# Editing a minibinder against a YbhB/YbcL family protein

The target is a YbhB/YbcL family Raf kinase inhibitor-like protein from Eubacteriales.

Target sequence, possibly one domain of the protein: MQEAVNCALQHATGTMEMEVSSRDIVDGEIWPQYGMFGGQIDDDVPTLSFPISIKFAPENTVCYAIKMTDPDSVPLCGYEWFHWTVVNLKESELPENASITMASNMVQGKNDFGKIGYGGPTPPDKPHTYVITVYALDSLVQLENGFTKEQFAEAIEGHILAEASMEGKYSNESGW

Starting minibinder: QRFSSEELRNMKKRIRRLLKTVERMMEPLEEEEENSGEDDREEIEERKERLRSIRAMLEAMLELVEELQNQ

The predicted pose of the binder on its target:
Amino acid sequence: MQEAVNCALQHATGTMEMEVSSRDIVDGEIWPQYGMFGGQIDDDVPTLSFPISIKFAPENTVCYAIKMTDPDSVPLCGYEWFHWTVVNLKESELPENASITMASNMVQGKNDFGKIGYGGPTPPDKPHTYVITVYALDSLVQLENGFTKEQFAEAIEGHILAEASMEGKYSNESGW
Amino acid sequence: QRFSSEELRNMKKRIRRLLKTVERMMEPLEEEEENSGEDDREEIEERKERLRSIRAMLEAMLELVEELQNQ
């Protein structure tokens, strides 16, 4: 009862909506090193993740989940290509290369390249716009590294306190 | 002005990355087509034709880069 009153008072004081951003998504464009033009590649998959900053999450947030997808892949393959899924992340600031350097601080799914963790942009036809969505969750979820996109969706269902997204374009022409 | 040997190698690597993504997209469509009805098969074939067109363009680009390396 008292905690519910305290929560209501925090909302009444004008708490900001949750935001997600990246310092290396500038003017709506993901910097070249985070995709096919970068130098960190595994089996032809770019693996250098861009930094992410999360602000103004609800006070009762236990952890974050991240989803990066490509809606522009739907005309090509019939579904959104999953580039990165993360659960059980407690940090609100992810530096460059966090998919590798913070692997012990979170649980990462299998992306549609067949790799665990971040798989960067390789748009084969034209510039694609990627969507990065962050969820603030009210509990840790029971998943292990290599989880599927279906397991991701099921595990976070009913636990979402807040959601924020950002977009970034990446082109296969700009780094030639 | 001509491209350096390193530039040409990097261009080939990048084109191969795009080709591999196209292949990863194409493979499930071939399997799905075998298990689909007539209307779904037409839509799948349109996606496959689009991917084939992209692949042909990337293969032509790769041939051009390889030709430049032989000069």

Every structure and outcome here is a computer prediction, and none is a laboratory measurement.

## Design 1: L18M, P28R and I54M

In the binder's first helix, L18 nestles among target residues M36, T122, P124, N172 and W176, while P28 only grazes the target's Y79. I54, in the second helix, rests against the target's P124 and D125.

The three edits together are predicted to be severely damaging, and the starting sequence remains the parent. The model cannot place this binder with confidence, so there are no new contacts to interpret. Two flexible methionines and a long, charged arginine may disturb the fit, but their effects cannot be separated.

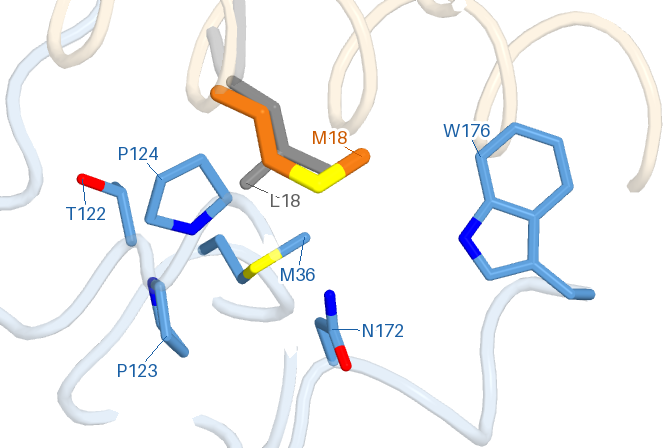
L18M is shown with target residues M36, T122, P123, P124, N172 and W176, with the old side chain in gray, the new one in orange and the target's residues in blue. Dashes in these pictures mark polar contacts in a single prediction; the text goes by what most predictions agree on, which may be fewer bonds.

## Design 2: L18W and K20D

L18, which lies between the target's M36 and P124, becomes the much larger tryptophan. Binder K20, also in the first helix, forms salt bridges with target D43 and D44 and becomes an aspartate.

Predicted affinity falls sharply, and the parent sequence is kept. W18 retains most of the leucine's contacts and forms a hydrogen bond to the backbone of target P123, but it loses T122, and binder R14 loses touch with target W176. D20 puts a negative charge beside target D44. Repulsion in place of attraction is a likely cause, although the bulk of tryptophan may contribute.

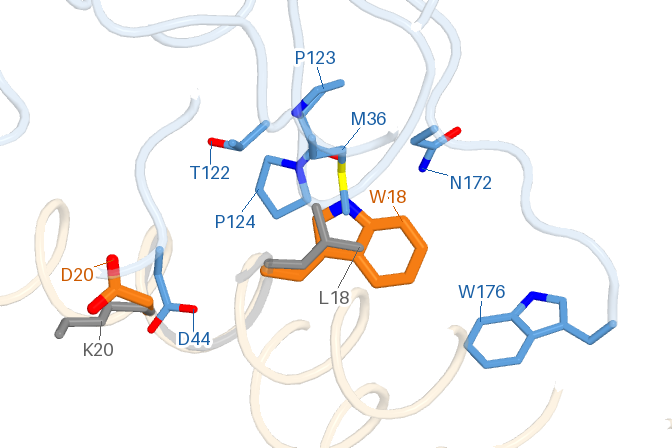
L18W and K20D are shown with target residues M36, D44, T122, P123, P124, N172 and W176.

## Design 3: I15F and R47Y

Binder I15, in the first helix, touches target W176. R47, in the second, lies along target L76, C77 and G78. Both become aromatic.

The pair is predicted to be tolerated, with no clear gain, so the parent sequence stands. F15 still meets W176, and Y47 keeps the arginine's contacts while adding P75. Target Y79 gains a hydrogen bond to the backbone of binder M25 and a contact with P28, whereas binder I54 loses target D125. This largely nonpolar patch seems to accept a ring as readily as the hydrocarbon stem of arginine.

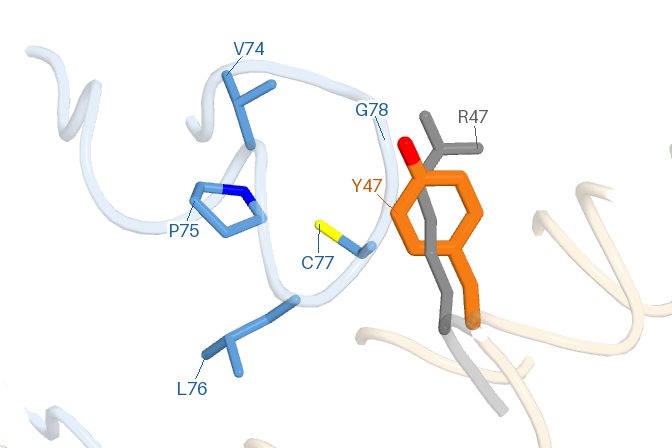
R47Y is shown with target residues V74, P75, L76, C77 and G78.

## Design 4: R50Y

R50, in the binder's second helix, leans on target L76.

Tyrosine here is predicted to be damaging and is not adopted. Y50 preserves the L76 contact and adds a hydrogen bond to target D125, so the contacts do not explain the loss. One possibility is that a positive charge suits this acidic target better than a neutral ring does.

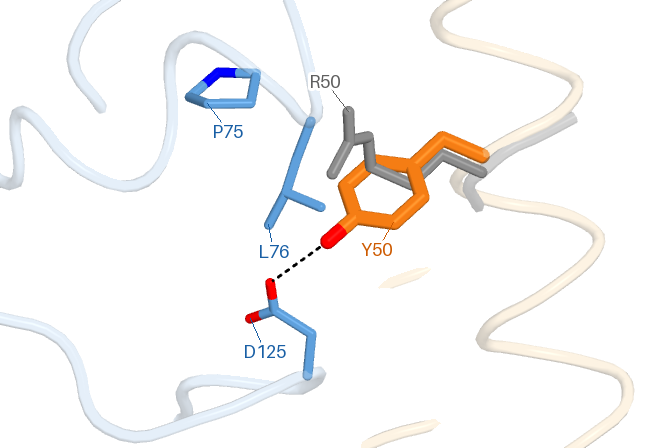
R50Y is shown with target residues P75, L76 and D125.

## Design 5: L29D

Binder L29, in the first helix, touches target C77. The edit exchanges a hydrophobic side chain for a short acidic one.

Predicted affinity is essentially unchanged, as is the parent sequence. D29 has no lasting contact with the target. Elsewhere, binder R47 picks up target P75, and binder R24 loses its hydrogen bond to the backbone of target D43. Position 29 probably lies at the rim of the interface, where a carboxylate can face water at little cost.

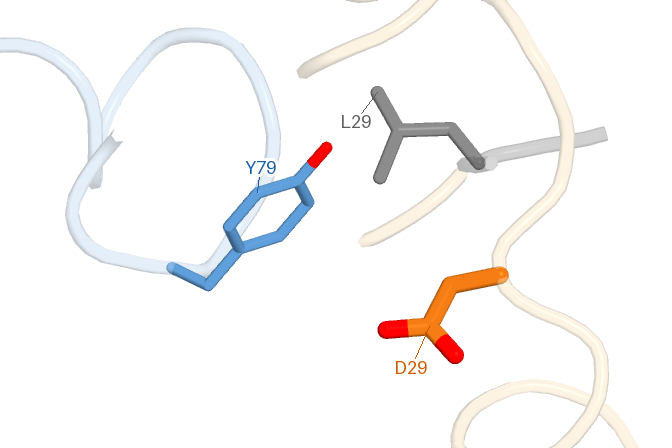
L29D is shown with target Y79, with the old binder superimposed on the new pose.

## Design 6: R17K and R50Q

R17, in the binder's first helix, donates a hydrogen bond to the backbone of target M36 and lies against I41 and D44. Binder R50 contacts target L76.

A large fall in affinity is predicted, and both edits are discarded. No reliable bound arrangement emerges. Lysine keeps the charge at 17 but changes the hydrogen-bonding geometry, while glutamine removes the charge at 50. The latter echoes R50Y and may point to a need for arginine there, but either edit could be responsible.

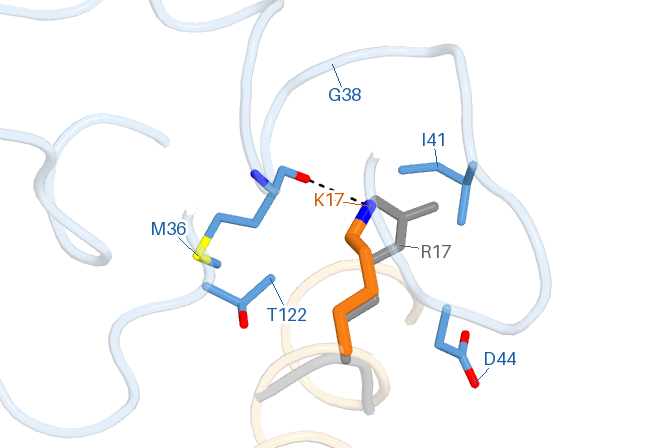
R17K is shown with target residues M36, G38, I41, D44 and T122.

## Design 7: L18I

Binder L18, in contact with target M36, T122, P124, N172 and W176, is replaced by its isomer.

Predicted affinity falls, so leucine stays in the parent sequence. I18 still reaches M36, P124 and W176 but misses T122 and N172. Isoleucine branches closer to the backbone than leucine, which probably makes it a poorer fit. Matching size and hydrophobicity is apparently not enough at this site.

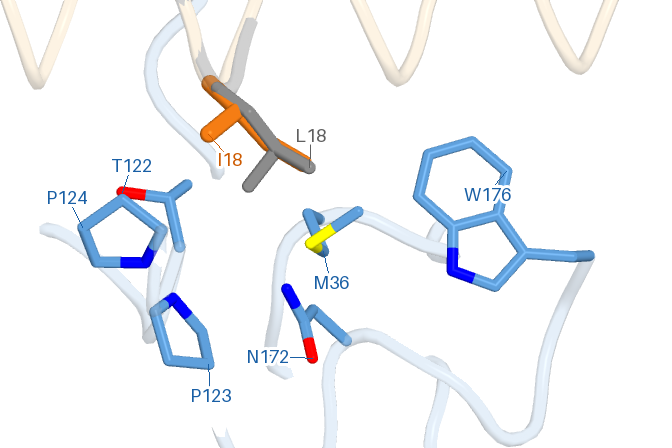
L18I is shown with target residues M36, T122, P123, P124, N172 and W176.

## Design 8: K20E

This edit reverses the charge of binder K20, the salt-bridge partner of target D43 and D44.

The reversal is predicted to be damaging and is rejected. E20 sits near the like charge of D44, and binder R24 loses both its salt bridge and its hydrogen bond with D43. A new contact between binder R17 and target M36 does not make up for this. Both designs with an acid at 20 fare poorly, which suggests that the target's aspartate pair favors a positive partner.

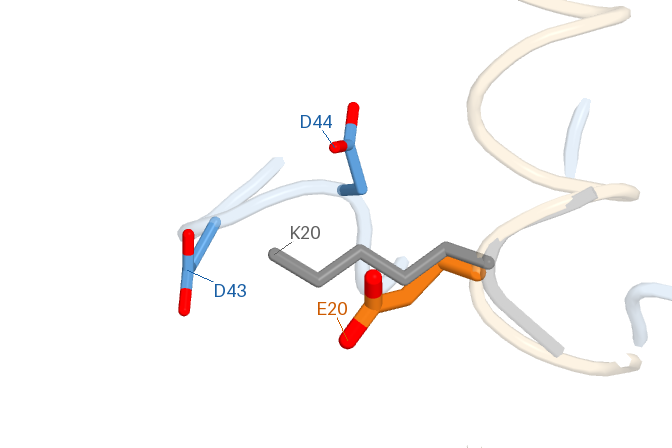
K20E is shown with target residues D43 and D44.

## Design 9: R14A

R14, in the binder's first helix, lies against target M36, F37 and W176 and forms a hydrogen bond to the backbone of G175. Alanine cuts its side chain down to a methyl group.

The edit is predicted to be advantageous, and this design becomes the parent sequence. A14 keeps contact with F37 and W176. Binder R17 now touches target M36 and gains a hydrogen bond to the backbone of G38. A small, helix-favoring residue may let the helix settle against this hydrophobic stretch of loop, outweighing the lost bond to G175.

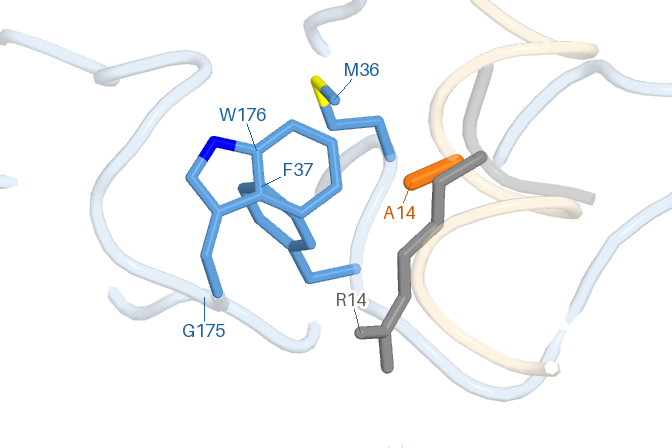
R14A is shown with target residues M36, F37, G175 and W176.

## Design 10: M25F, L29F and L58Y

Binder M25, in the first helix, sits against target L76, C77 and W81. In the current parent sequence, L29 only brushes target L76 and C77, and L58 of the second helix is marginally in reach of target P124.

With rings at all three positions, predicted affinity falls, and none is carried forward. Yet F25 adds target S73 and P124, F29 meets C77, and Y58 forms hydrogen bonds to N172 and the backbone of P124. Meanwhile binder L18 loses target T122, and binder R24 loses its bond to the D43 backbone. The added bulk may shift the first helix, though no single edit can be blamed.

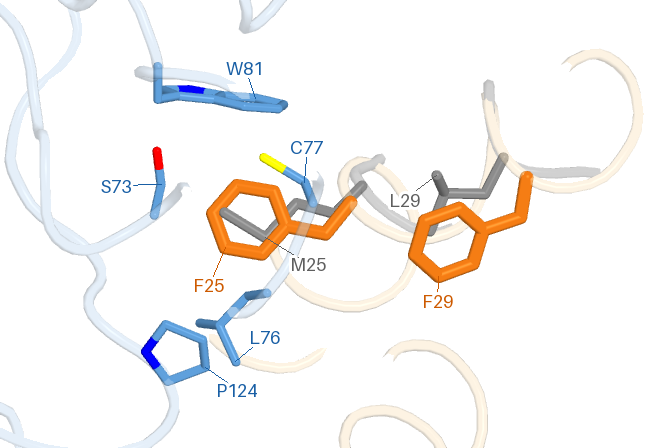
M25F and L29F are shown with target residues S73, L76, C77, W81 and P124.

## Design 11: L18Q and L29D

Binder L18 now touches target M36, T122 and P124, while L29 skims L76 and C77. Both leucines give way to polar residues.

Predicted affinity rises, and both edits enter the parent sequence. Q18 stays against M36 and P124 and forms a hydrogen bond to the backbone of P123, while D29 makes no persistent contact. Binder T21 and R47 gain target F113 and P75, respectively. Binder I15 loses target W176, and R24 gives up its bonds to target D43.

L29D alone made little difference in an earlier parent, so glutamine is the likelier source of the gain. Its slender side chain may satisfy the backbone without crowding the site. W18 also bonded to P123, in a design that fared badly, so that bond is no guarantee.

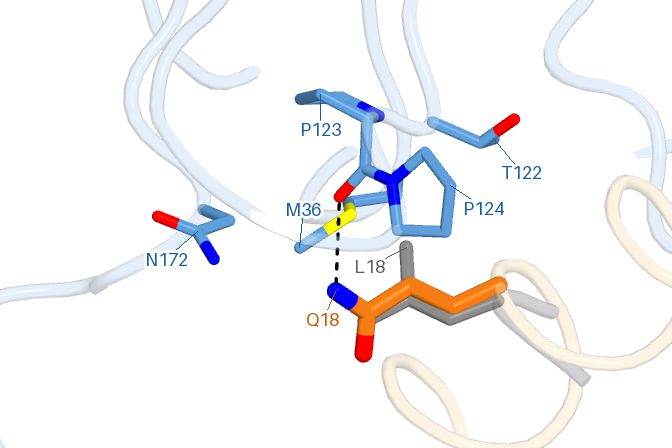
L18Q is shown with target residues M36, T122, P123, P124 and N172.

## Design 12: T21I and L51F

Binder T21, in the first helix, forms a hydrogen bond with target T122 and touches F113. L51, in the second helix, rests on target L76.

This combination is predicted to be highly damaging, leaving the parent sequence as it is. The binder's position becomes too uncertain for contacts to be read. Isoleucine lacks the hydroxyl that can bond to T122, and phenylalanine may crowd L76. Either change, or both, could account for the result.

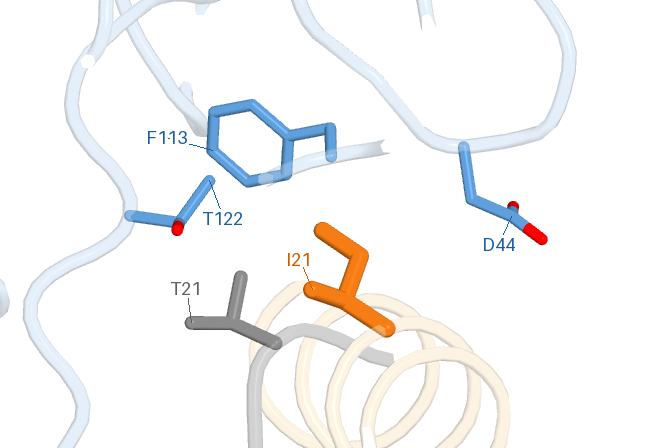
T21I is shown with target residues D44, F113 and T122.

## Design 13: R17A, R24L and P28V

All three edits lie in the binder's first helix. R17 bonds to the backbone at target M36 and G38 and touches M36, I41 and D44. R24 lies against target W81 and F113 and bonds to the backbone of D112. P28 has no regular partner on the target.

The set is predicted to be advantageous and defines the new parent sequence. A17 touches target T122, L24 keeps W81 and F113, and V28 reaches C77 and Y79. Binder A14 also gains target M36.

Leucine plausibly suits the two aromatic rings, replacing proline may regularize the helix, and alanine may allow a closer approach. The credit cannot be divided, but the hydrogen bonds of both arginines appear dispensable in this setting.

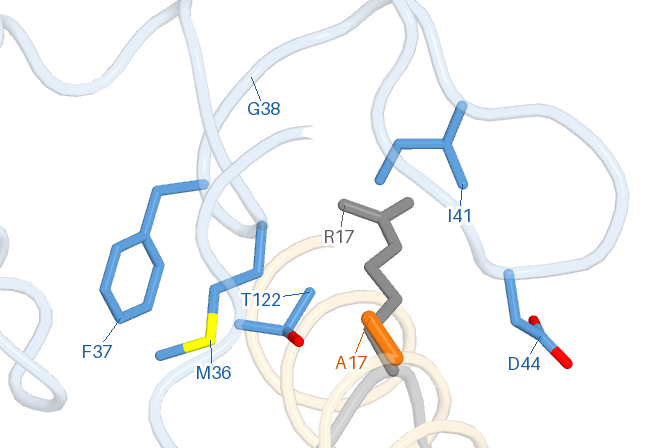
R17A is shown with target residues M36, F37, G38, I41, D44 and T122.

## Design 14: N10M and M25F

Binder N10, early in the first helix, makes no sustained target contact. M25 sits against target L76, C77 and W81.

The edits are predicted to be tolerated without benefit, and the parent sequence is retained. M10 reaches target F37 and W176, F25 adds S73, and binder V28 gains target W81. The extra contacts bring no evident reward, perhaps because methionine already covers the patch at 25 adequately.

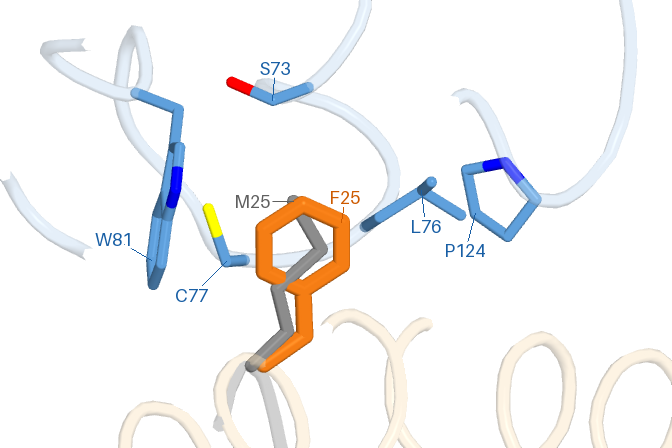
M25F is shown with target residues S73, L76, C77, W81 and P124.

## Design 15: N10M and S53E

Neither binder N10 in the first helix nor S53 in the second engages the target consistently.

Predicted affinity holds level, so neither edit is adopted. M10 touches target F37, while E53 remains out of contact. Both positions are probably too peripheral for these changes to matter much.

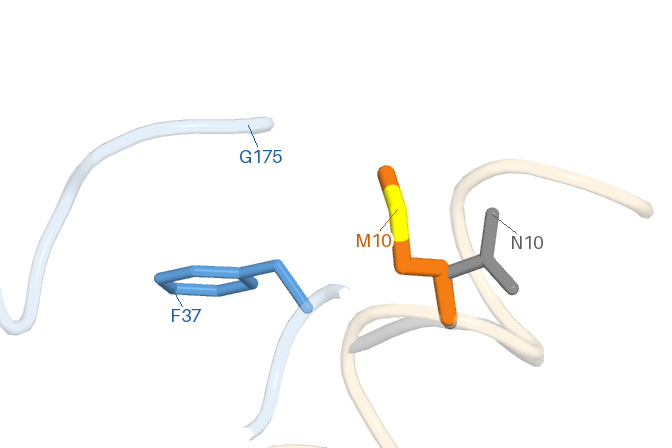
N10M is shown with target residues F37 and G175.

## Design 16: N10M, M25F and M26L

Of these three residues in the binder's first helix, only M25 has steady partners on the target: L76, C77 and W81.

The predicted effect is neutral, and the parent sequence stays. M10 touches target W176, F25 again adds S73, binder V28 meets target W81, and L26 makes no lasting contact. Position 25 thus appears to have room for a ring in this background, and the conservative change at 26 adds nothing discernible.

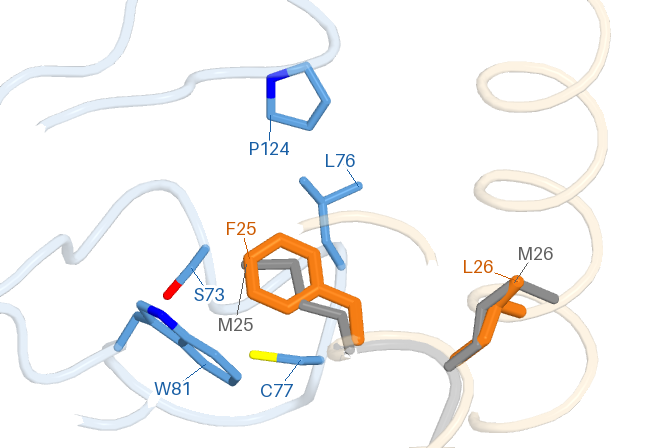
M25F and M26L are shown with target residues S73, L76, C77, W81 and P124.

## Design 17: R2G and E30H

R2 lies in the binder's N-terminal loop and E30 in its first helix. Neither has a stable contact with the target.

Both edits together are predicted to be tolerated, but they do not displace the parent sequence. G2 and H30 likewise stay clear of the target, which probably explains the lack of effect.

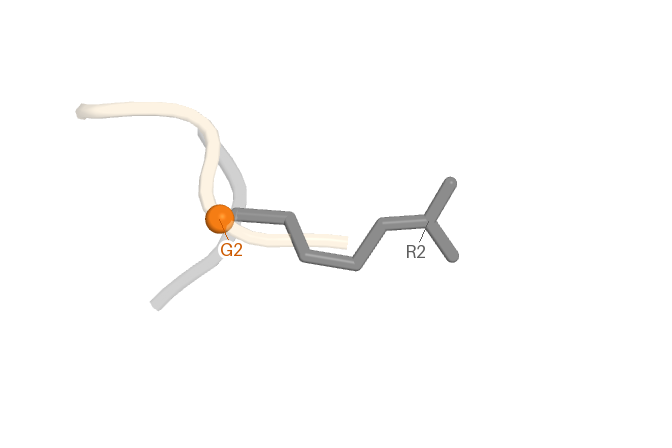
R2G is shown with no target residue near enough to be drawn.

## The resulting binder

The best overall is design 13, which carries R14A, R17A, L18Q, R24L, P28V and L29D. Its interface is modelled with confidence, and its predicted affinity is far above that of the starting binder.

Final sequence: QRFSSEELRNMKKAIRAQLKTVELMMEVDEEEEENSGEDDREEIEERKERLRSIRAMLEAMLELVEELQNQ

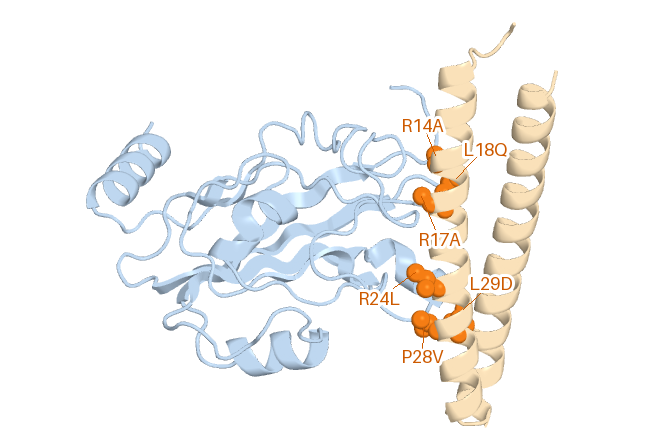
The final complex is shown with the target in pale blue, the binder in pale orange and the side chains that differ from the start as orange spheres.

## What this target wants from a binder

The predictions favor a first helix with small residues at 14, against target M36 and F37, and at 17, beside target T122. At binder position 18 they favor glutamine, which lies against target M36 and P124 and bonds to the P123 backbone. Position 20 is best kept positive, opposite target D43 and D44, and T21 supplies a hydrogen bond to target T122.

Further along, nonpolar side chains are favored. Binder V22 meets target P124, L24 covers W81 and F113, M25 sits against L76, C77 and W81, and V28 reaches C77 and Y79. In the second helix, binder R47, R50 and L51 surround target L76, while I54 rests on P124 and D125. Rings appear acceptable at 15, 25 or 47, and the tested changes at 2, 10, 26, 29, 30 and 53 seem to matter little.

The predictions argue most directly against an acid at 20, isoleucine at 18 and tyrosine at 50. Methionine or tryptophan at 18, lysine at 17, glutamine at 50, isoleucine at 21 and phenylalanine at 51 are also suspect, though each appears only alongside other edits. Overall, the predictions favor well-fitted, mostly compact side chains and a few well-placed polar groups over bulk added for the sake of more contact.